# Designing a minibinder for a DUF1877 family protein

The target is a DUF1877 family protein from Sinimarinibacterium.

Target sequence: MIGYDFRLHAGRSMLQGVEYVELQAGAFAQQYWKDDSRYVQASAFALIDRPLREASDYEDVHSTVTLAGEAVKRCCDAWRAAARRIEAGEVLTAVRALGVAHLPLIDGEIGLQAPQVIALLDGLADYFEQAAQTKSACTVVGL

Starting minibinder, 64 residues: ESRAELFAKYLRALSKTFEESKKSGKFDEKIFKEIFKEEVGDDAEYYEKILKQQIEKLKEFFNQ

The two are predicted to dock like this:
Amino acid sequence: MIGYDFRLHAGRSMLQGVEYVELQAGAFAQQYWKDDSRYVQASAFALIDRPLREASDYEDVHSTVTLAGEAVKRCCDAWRAAARRIEAGEVLTAVRALGVAHLPLIDGEIGLQAPQVIALLDGLADYFEQAAQTKSACTVVGL
Amino acid sequence: ESRAELFAKYLRALSKTFEESKKSGKFDEKIFKEIFKEEVGDDAEYYEKILKQQIEKLKEFFNQ
């Protein structure tokens, strides 16, 4: 068991701990564990966070950032592009675009869990877009 | 110390705190700070700001 959970969790009651990045619709209002939030295991999120680091001030899983407008679009486009490359069997190219290069031996893990990673990347992009549409921004709350 | 090693220490501190809080049914800030210091050691100052936020999150998680 390699321990990476690539699920996009919709409820805090389903979490196996507190080591999760929280995604919120709208600007950060100093609230945590909101009802409409989504959660990704921090260790798994760290493997796919390069688009966020390139689109915002996001540095790592401890960062809390808010994205709006074109930053959301750039981030979503990058996650979706990586998902399409994984679907096409171009895992190594996707791994580089996602930022896993700083964790050795992880490209095999993404290949082994490709359906889950694809679903996570598409789910993140969908959530970011919906948040931007409905609340003008998406916030990523670090740990 | 590398970022990966520091992150692993931080995650261990969170995991231990979660298990203790689950056993007792509540979050105890003093216990978290003790576990955090034990796991993170000399790098605690790097996490000072992050620790403050995490205490708020843990309080909200267990005390809702």

Every structure and binding effect here is computed rather than measured, and may be mistaken.

## Where binder helices 1 and 3 meet the target

Q: Is complex formation predicted to be favoured or disfavoured by R3K/L11Y/E60K in the binder?

A: Strongly disfavoured, and no reliable bound arrangement emerges. In the parent sequence, the best design so far, Arg3 grazes target Glu59 and Asp60, and Leu11 rests on target Glu19. Binder Glu60 hydrogen-bonds to the backbone of target Tyr32 and, through its own backbone, to target Arg12. A lysine near that arginine might be repelled, or Tyr11 might be too bulky, but the effects cannot be separated.

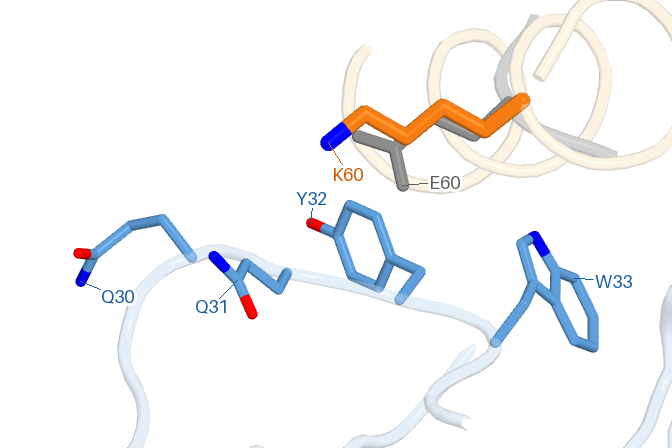
E60K near target Gln31, Tyr32 and Trp33, with the old side chain gray, the new one orange and target residues blue. Throughout, dashed lines are the polar contacts of just the one model drawn; the text counts only contacts that most of the models share.

Q: Is R3F/F7M/Q53L tolerated without loss of predicted affinity?

A: No, affinity is expected to fall. Binder Phe3 settles on target Asp60, while Met7 keeps target Val61 but trades Ala42 for His62. Binder Leu53 still lies against target Tyr32, yet its hydrocarbon side chain cannot make glutamine's hydrogen bond to the target's Gly142 backbone. Binder Tyr10 also loses its bond to target Leu143, so poorer polar pairing may contribute.

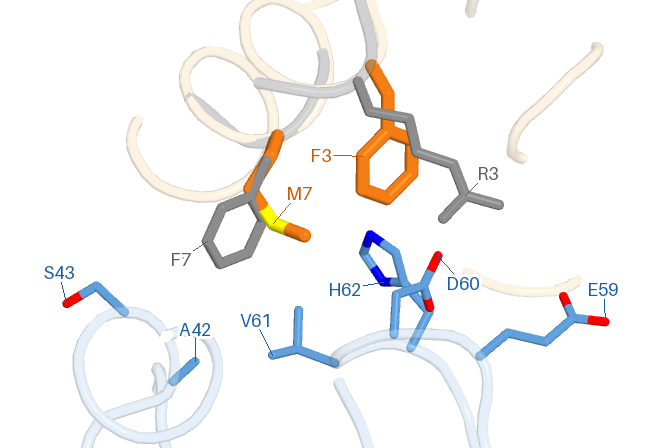
F7M and R3F beside target Ala42, Asp60, Val61 and His62.

Q: After Q53K, is the binder expected to bind more or less avidly?

A: More avidly, it seems. On helix 3, Gln53 hydrogen-bonds only to the backbone of target Gly142. Lysine reaches the backbones of target His62, Gly142 and Leu143, and lies against Tyr32 and Leu143. Its long chain and positive tip probably suit the backbone oxygens gathered at the target's C terminus. Binder Tyr10 gives up its bond to target Leu143, while Phe7 gains contact with that residue and Leu14 with target Val18. This variant becomes the parent sequence.

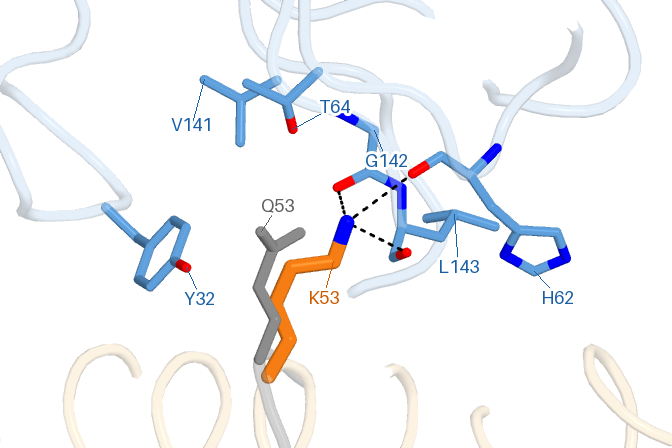
Q53K among target Tyr32, His62, Gly142 and Leu143.

## The target's Gln16–Glu19 loop

Q: Give me a call on F18I/E56R: keep, cut, or indifferent?

A: Cut; predicted binding worsens sharply, and the binder cannot be placed with confidence. Binder Phe18, on helix 1, covers target Gln16, Gly17 and Val18, whereas binder Glu56 only brushes target Tyr32. A short, branched isoleucine may cover this loop less well than a flat ring, though the charge reversal could also be responsible.

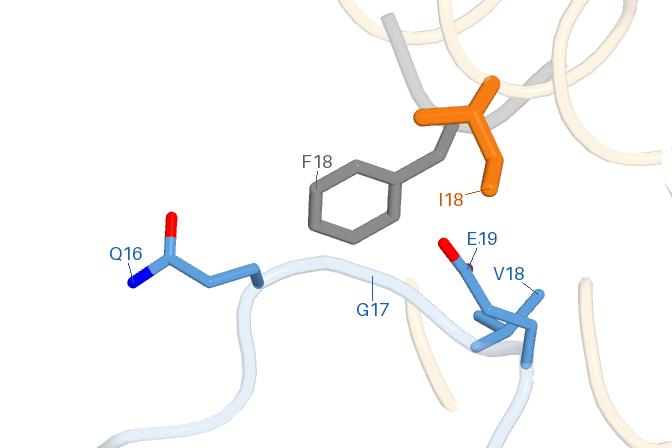
F18I beside target Gln16, Gly17 and Val18.

Q: What does F18Y do to the modelled strength of the complex?

A: Nothing notable. Tyrosine covers the same target residues, Gln16, Gly17 and Val18, suggesting that the ring does the work and the hydroxyl adds little. Binder Gln54 leaves target Leu143 and binder Asn63 loses a hydrogen bond to target Arg12, at no evident net cost. The parent sequence keeps Phe18.

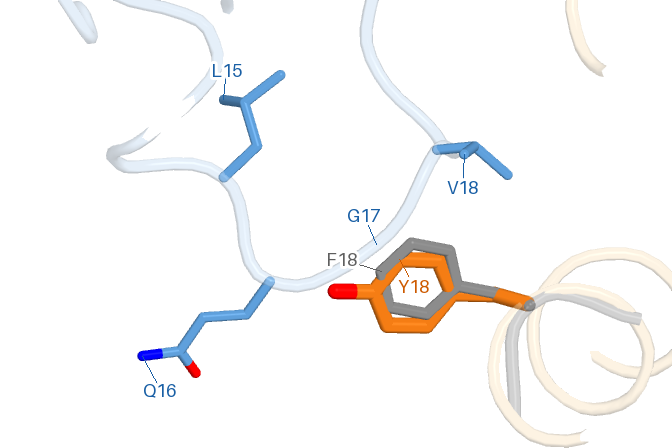
F18Y against target Gln16, Gly17 and Val18.

Q: Consider L11M/L14M/L58F. Does it raise, lower, or preserve predicted binding?

A: It lowers it greatly. Binder Met11 keeps target Glu19 and Phe58 keeps target Val18, but Met14 only skims Val18, where leucine sits against both. Binder Ile50 also leaves target His62, and Asn63 loses its bond to target Arg12. All these substitutions stay hydrophobic, so the trouble is plausibly one of shape, though no single one can be blamed.

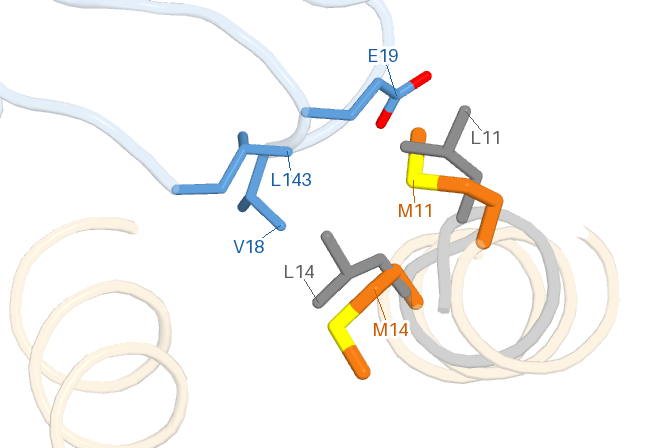
L14M and L11M near target Val18, Glu19 and Leu143.

## Target Trp33, the C terminus and the interface rim

Q: Is complex formation favoured or disfavoured by A8F/E60V in the prediction?

A: Favoured. Binder Ala8 has no lasting contact, and Phe8 only grazes target Tyr4 and Ser43. Near the end of helix 3, Val60 gives up glutamate's hydrogen bonds with target Arg12 and Tyr32 and rests on Trp33 instead. A compact nonpolar group may suit that indole better than an acid does, but the credit belongs to the pair. Both substitutions enter the parent sequence.

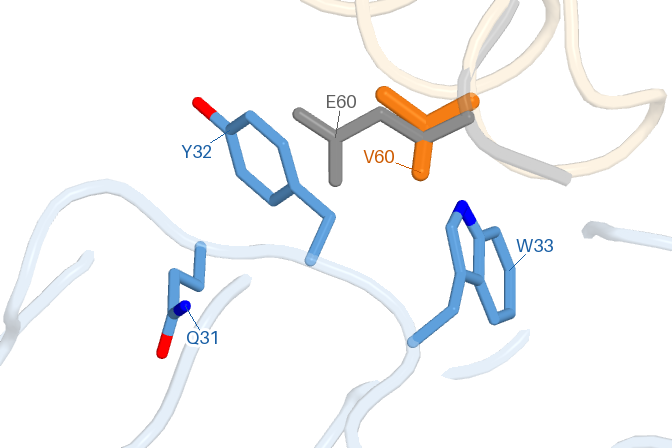
E60V beside target Tyr32 and Trp33.

Q: Is I50Y/F61E tolerated without loss of computed affinity?

A: No, the predicted loss is large, with no dependable model of the complex. In the parent sequence, Ile50 leans on target His62, and Phe61 nestles against target Arg12, Val18 and Trp33. Glutamate might seem a partner for the arginine, but it would put a charge beside valine and tryptophan. The larger Tyr50 could also interfere.

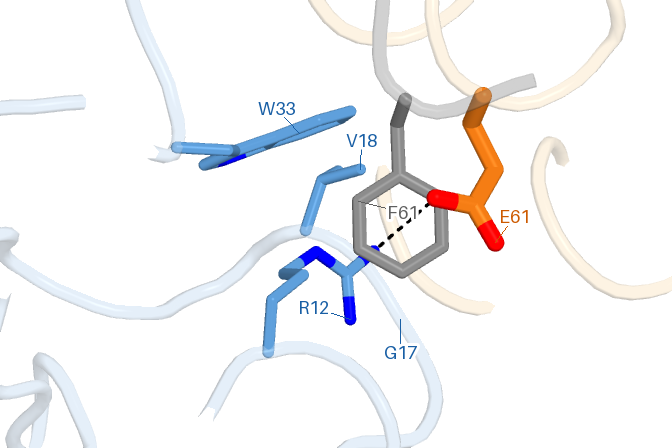
F61E among target Arg12, Val18 and Trp33.

Q: After F8A/Y46D/K53N, does the modelled binder hold the target more or less avidly?

A: Less avidly, it seems. Binder position 8 loses its faint contacts, and position 46 has no steady partner before or after. Binder Asn53 loses all of lysine's bonds to the backbones of target His62, Gly142 and Leu143, probably because it is too short. That is the likeliest cause, and a new salt bridge from binder Arg3 to target Asp60 does not compensate.

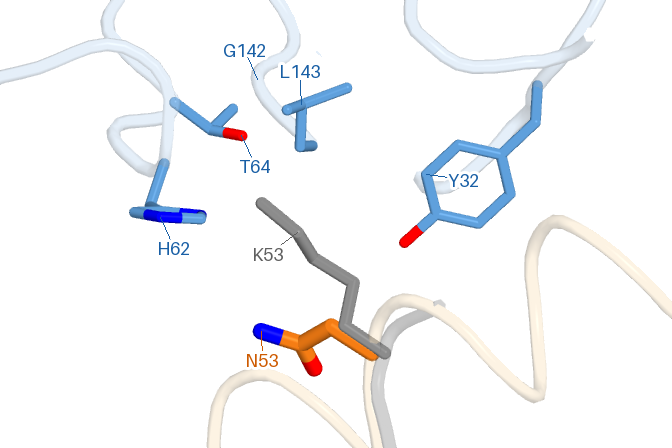
K53N near target His62, Gly142 and Leu143.

Q: Give me a call on F61N: keep, cut, or indifferent?

A: Cut; predicted binding is far worse, and no convincing bound position remains. This substitution isolates binder Phe61, whose ring lies against target Arg12, Val18 and Trp33. Asparagine is uncharged, so unwanted charge cannot be the explanation here. Together with the Glu61 variant, this suggests that the site needs a large nonpolar surface.

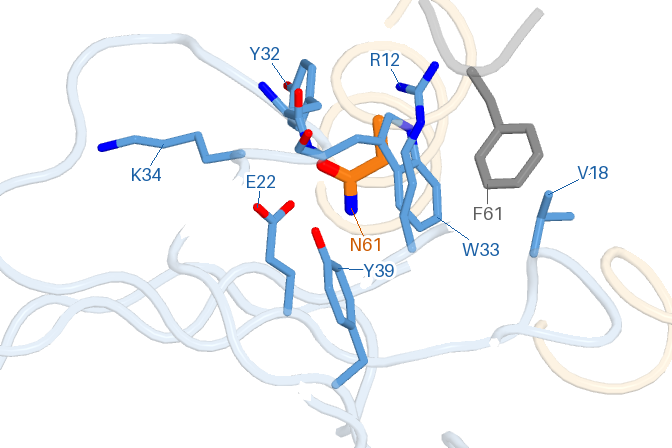
F61N, laid onto the parent sequence's pose, near target Arg12, Val18 and Trp33.

Q: What is A4I expected to do to the strength of the complex?

A: Nothing notable. Binder Ala4, near the start of helix 1, has no steady partner, and isoleucine only just reaches target His102. The salt bridge from binder Arg3 to target Asp60 also appears. Such glancing contact probably buries too little surface to matter, and Ala4 stays.

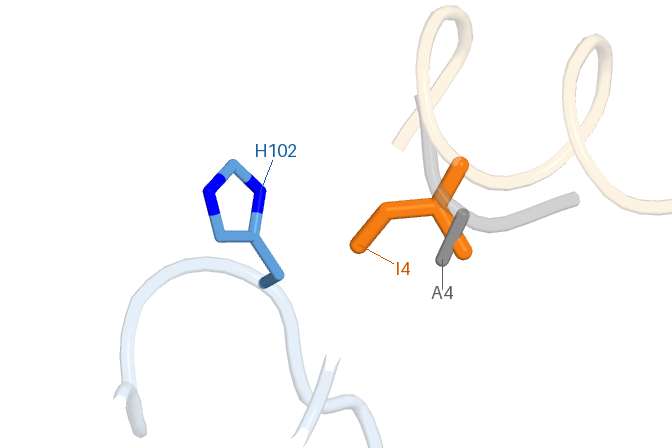
A4I near target His102.

Q: Consider I50V/K57R/L58Y. Does it raise, lower, or preserve computed binding?

A: It preserves it. Binder Val50 still meets target His62, and Tyr58 still meets target Val18. Like lysine, binder Arg57 lies along target Tyr32 and Trp33, but its side chain bonds to the backbones of target Val18 and Tyr20 instead of Gly142. Either long, positive residue seems able to find backbone partners. Binder Lys53 gains a bond to target Thr64, yet with no net benefit the parent sequence stands.

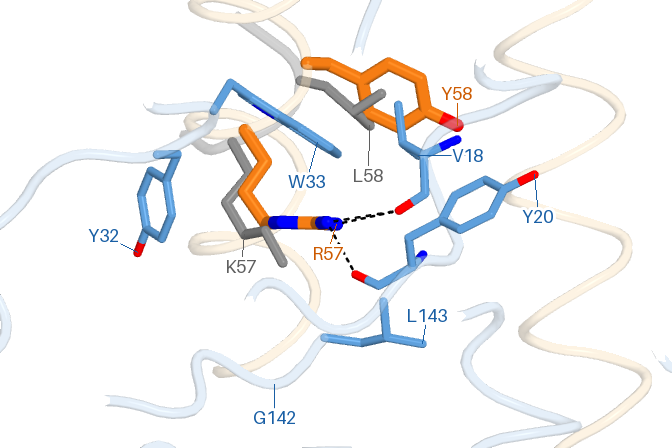
K57R and L58Y among target Val18, Tyr20, Tyr32, Trp33 and Gly142.

Q: Is complex formation predicted to be favoured or disfavoured by F7M/K57Y/L58I?

A: Heavily disfavoured, leaving no trustworthy bound model. The parent sequence sets Phe7 against target Ala42, Ser43 and Val61, Lys57 along Tyr32 and Trp33, and Leu58 on Val18. Tyrosine lacks the flexible chain and positive tip that lysine and arginine share, which may matter at binder position 57. However, Met7 also appears in an earlier losing variant, and Ile58 may contribute.

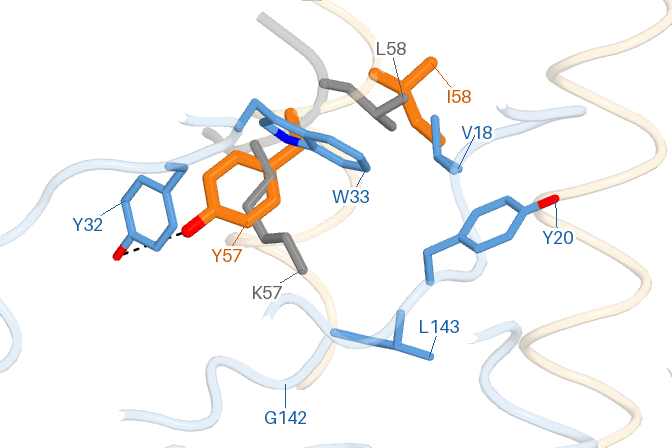
K57Y and L58I near target Val18, Tyr32, Trp33 and Gly142.

## Binder helix 1 and its neighbours

Q: Is F18Y/E45K/Y47M tolerated without loss of predicted affinity?

A: Yes, and the predicted affinity even improves. Binder Tyr18 covers target Gln16, Gly17 and Val18 as phenylalanine does. On helix 3, position 45 has no steady contact either way, and Met47 drops tyrosine's light touch on target His62. Elsewhere, binder Arg3 pairs with target Asp60 and Lys53 bonds to target Thr64.

The contacts do not clearly explain the gain: both of those bonds also appear in a neutral variant, and F18Y alone is neutral in an earlier parent sequence. All three substitutions are carried forward.

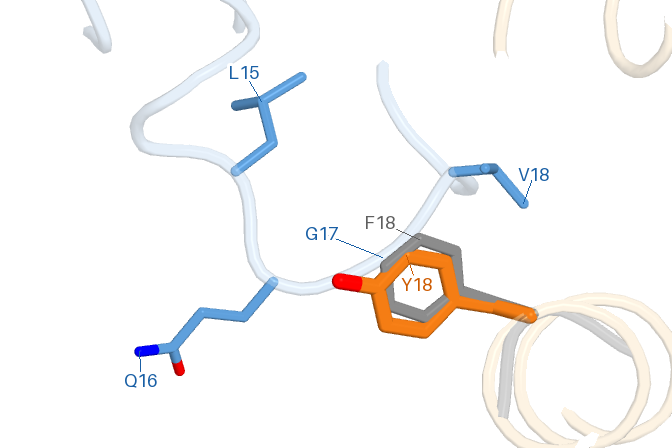
F18Y over target Gln16, Gly17 and Val18.

Q: After R3L/L14M, is the binder expected to bind more or less avidly?

A: Less avidly, it seems. Binder Leu3 cannot make arginine's salt bridge to target Asp60 and finds no other partner. Binder Met14 keeps target Val18 and Glu19 and adds Leu143, which binder Gln54 now reaches too. The lost charge pair may outweigh these additions, although Met14 is also part of an earlier losing variant.

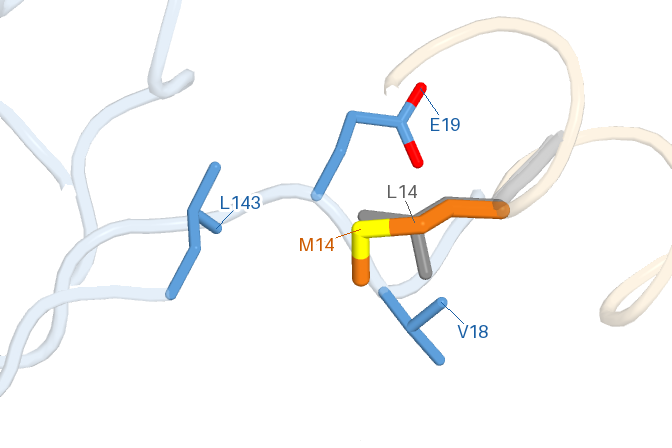
L14M beside target Val18, Glu19 and Leu143.

Q: Give me a call on T17N/F36L/K53Q: keep, cut, or indifferent?

A: Cut; modelled binding worsens. Binder positions 17 and 36 make no steady target contact before or after, though they could affect the fold. Binder Gln53 keeps hydrogen bonds to target Thr64, Gly142 and Leu143, but loses the bond to His62 and the positive charge. Binder Leu14 also slips off target Val18. The result agrees with the earlier preference for lysine over glutamine.

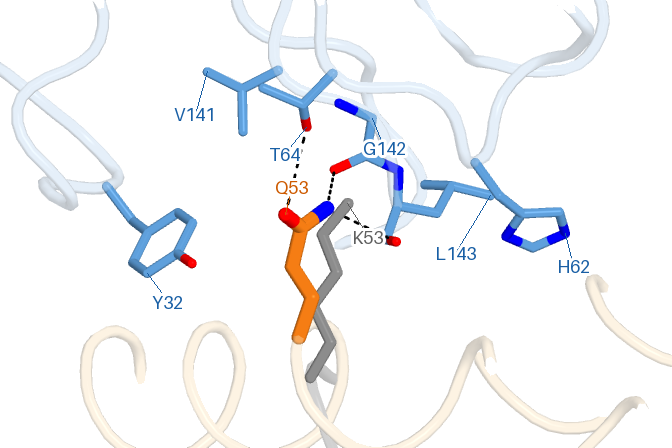
K53Q among target His62, Thr64, Gly142 and Leu143.

Q: What does A4I do to the predicted strength of the complex in the current parent sequence?

A: Nothing notable. Binder Ala4 now brushes target His102, Leu103 and Pro104, and isoleucine sits firmly against them. Fuller contact still brings no clear benefit, so this edge of the site seems to offer little. Ala4 remains.

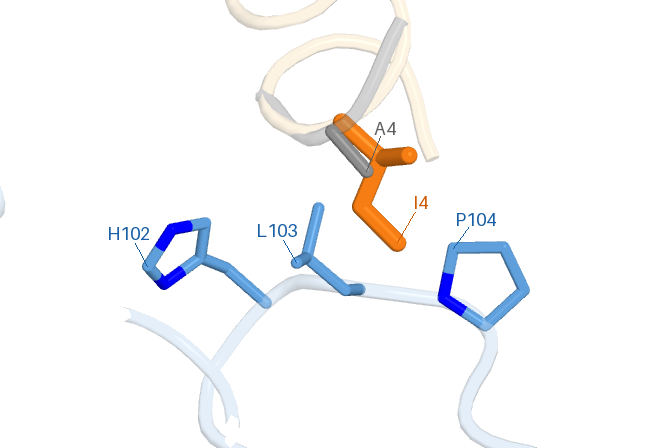
A4I against target His102, Leu103 and Pro104.

Q: Consider R3T/L11F/V60A. Does it raise, lower, or preserve predicted binding?

A: It lowers it steeply. Binder Thr3 loses the salt bridge to target Asp60, and Ala60 only grazes target Arg12 and Trp33, where valine rests on the tryptophan. Binder Phe11 spreads from target Ser43 onto Glu19, Ala42 and Leu143, while binder Phe7 loses Ala42. The new ring may crowd its neighbour, but the weakened contacts at both ends of the binder could matter as much.

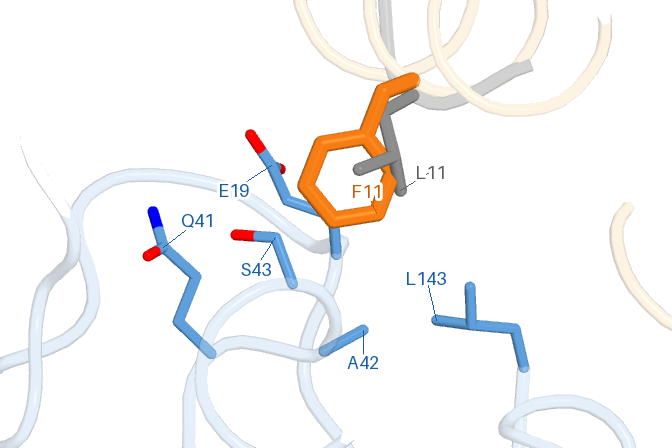
L11F among target Glu19, Ala42, Ser43 and Leu143.

## The whole interface

The best design carries A8F/F18Y/E45K/Y47M/Q53K/E60V, and its predicted binding is far better than that of the starting design.

Final sequence: ESRAELFFKYLRALSKTYEESKKSGKFDEKIFKEIFKEEVGDDAKYMEKILKKQIEKLKVFFNQ

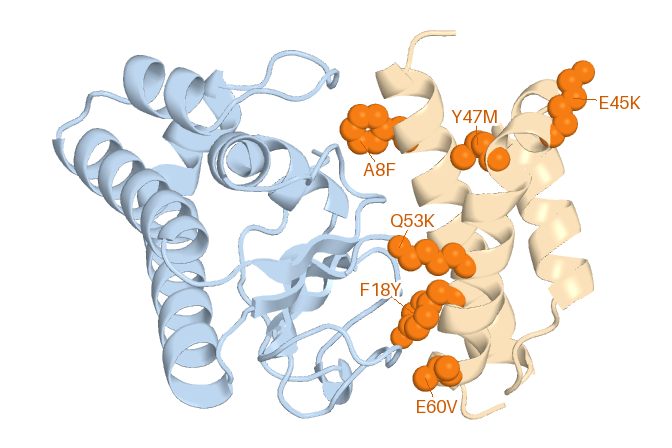
The final complex, with the target pale blue, the binder pale orange and side chains that differ from the start as orange spheres.

On binder helix 3, the predictions most clearly favour Lys53, bonding to target His62, Thr64, Gly142 and Leu143, and a large nonpolar residue, Phe61, against target Val18 and Trp33. Both are supported by single substitutions. Grouped substitutions suggest lysine or arginine at binder position 57 along target Tyr32 and Trp33, valine at 60 on Trp33, and isoleucine or valine at 50 on His62. Leucine or tyrosine can serve at 58, on target Val18.

On helix 1, the predictions favour phenylalanine or tyrosine at position 18, over target Gln16 to Val18. More tentatively, they favour keeping Arg3 opposite target Asp60, Phe7 on Ala42 and Val61, Leu11 on Ser43, and Leu14 on Val18 and Glu19. Binder Tyr10 lies on target His62 and Leu143 but is never varied.

The predictions argue against small polar or acidic residues at binder position 61, uncharged replacements at 53 and, less certainly, aromatic rings at 11 or 57. Extra bulk at position 4 brings no expected gain, even when it adds contact.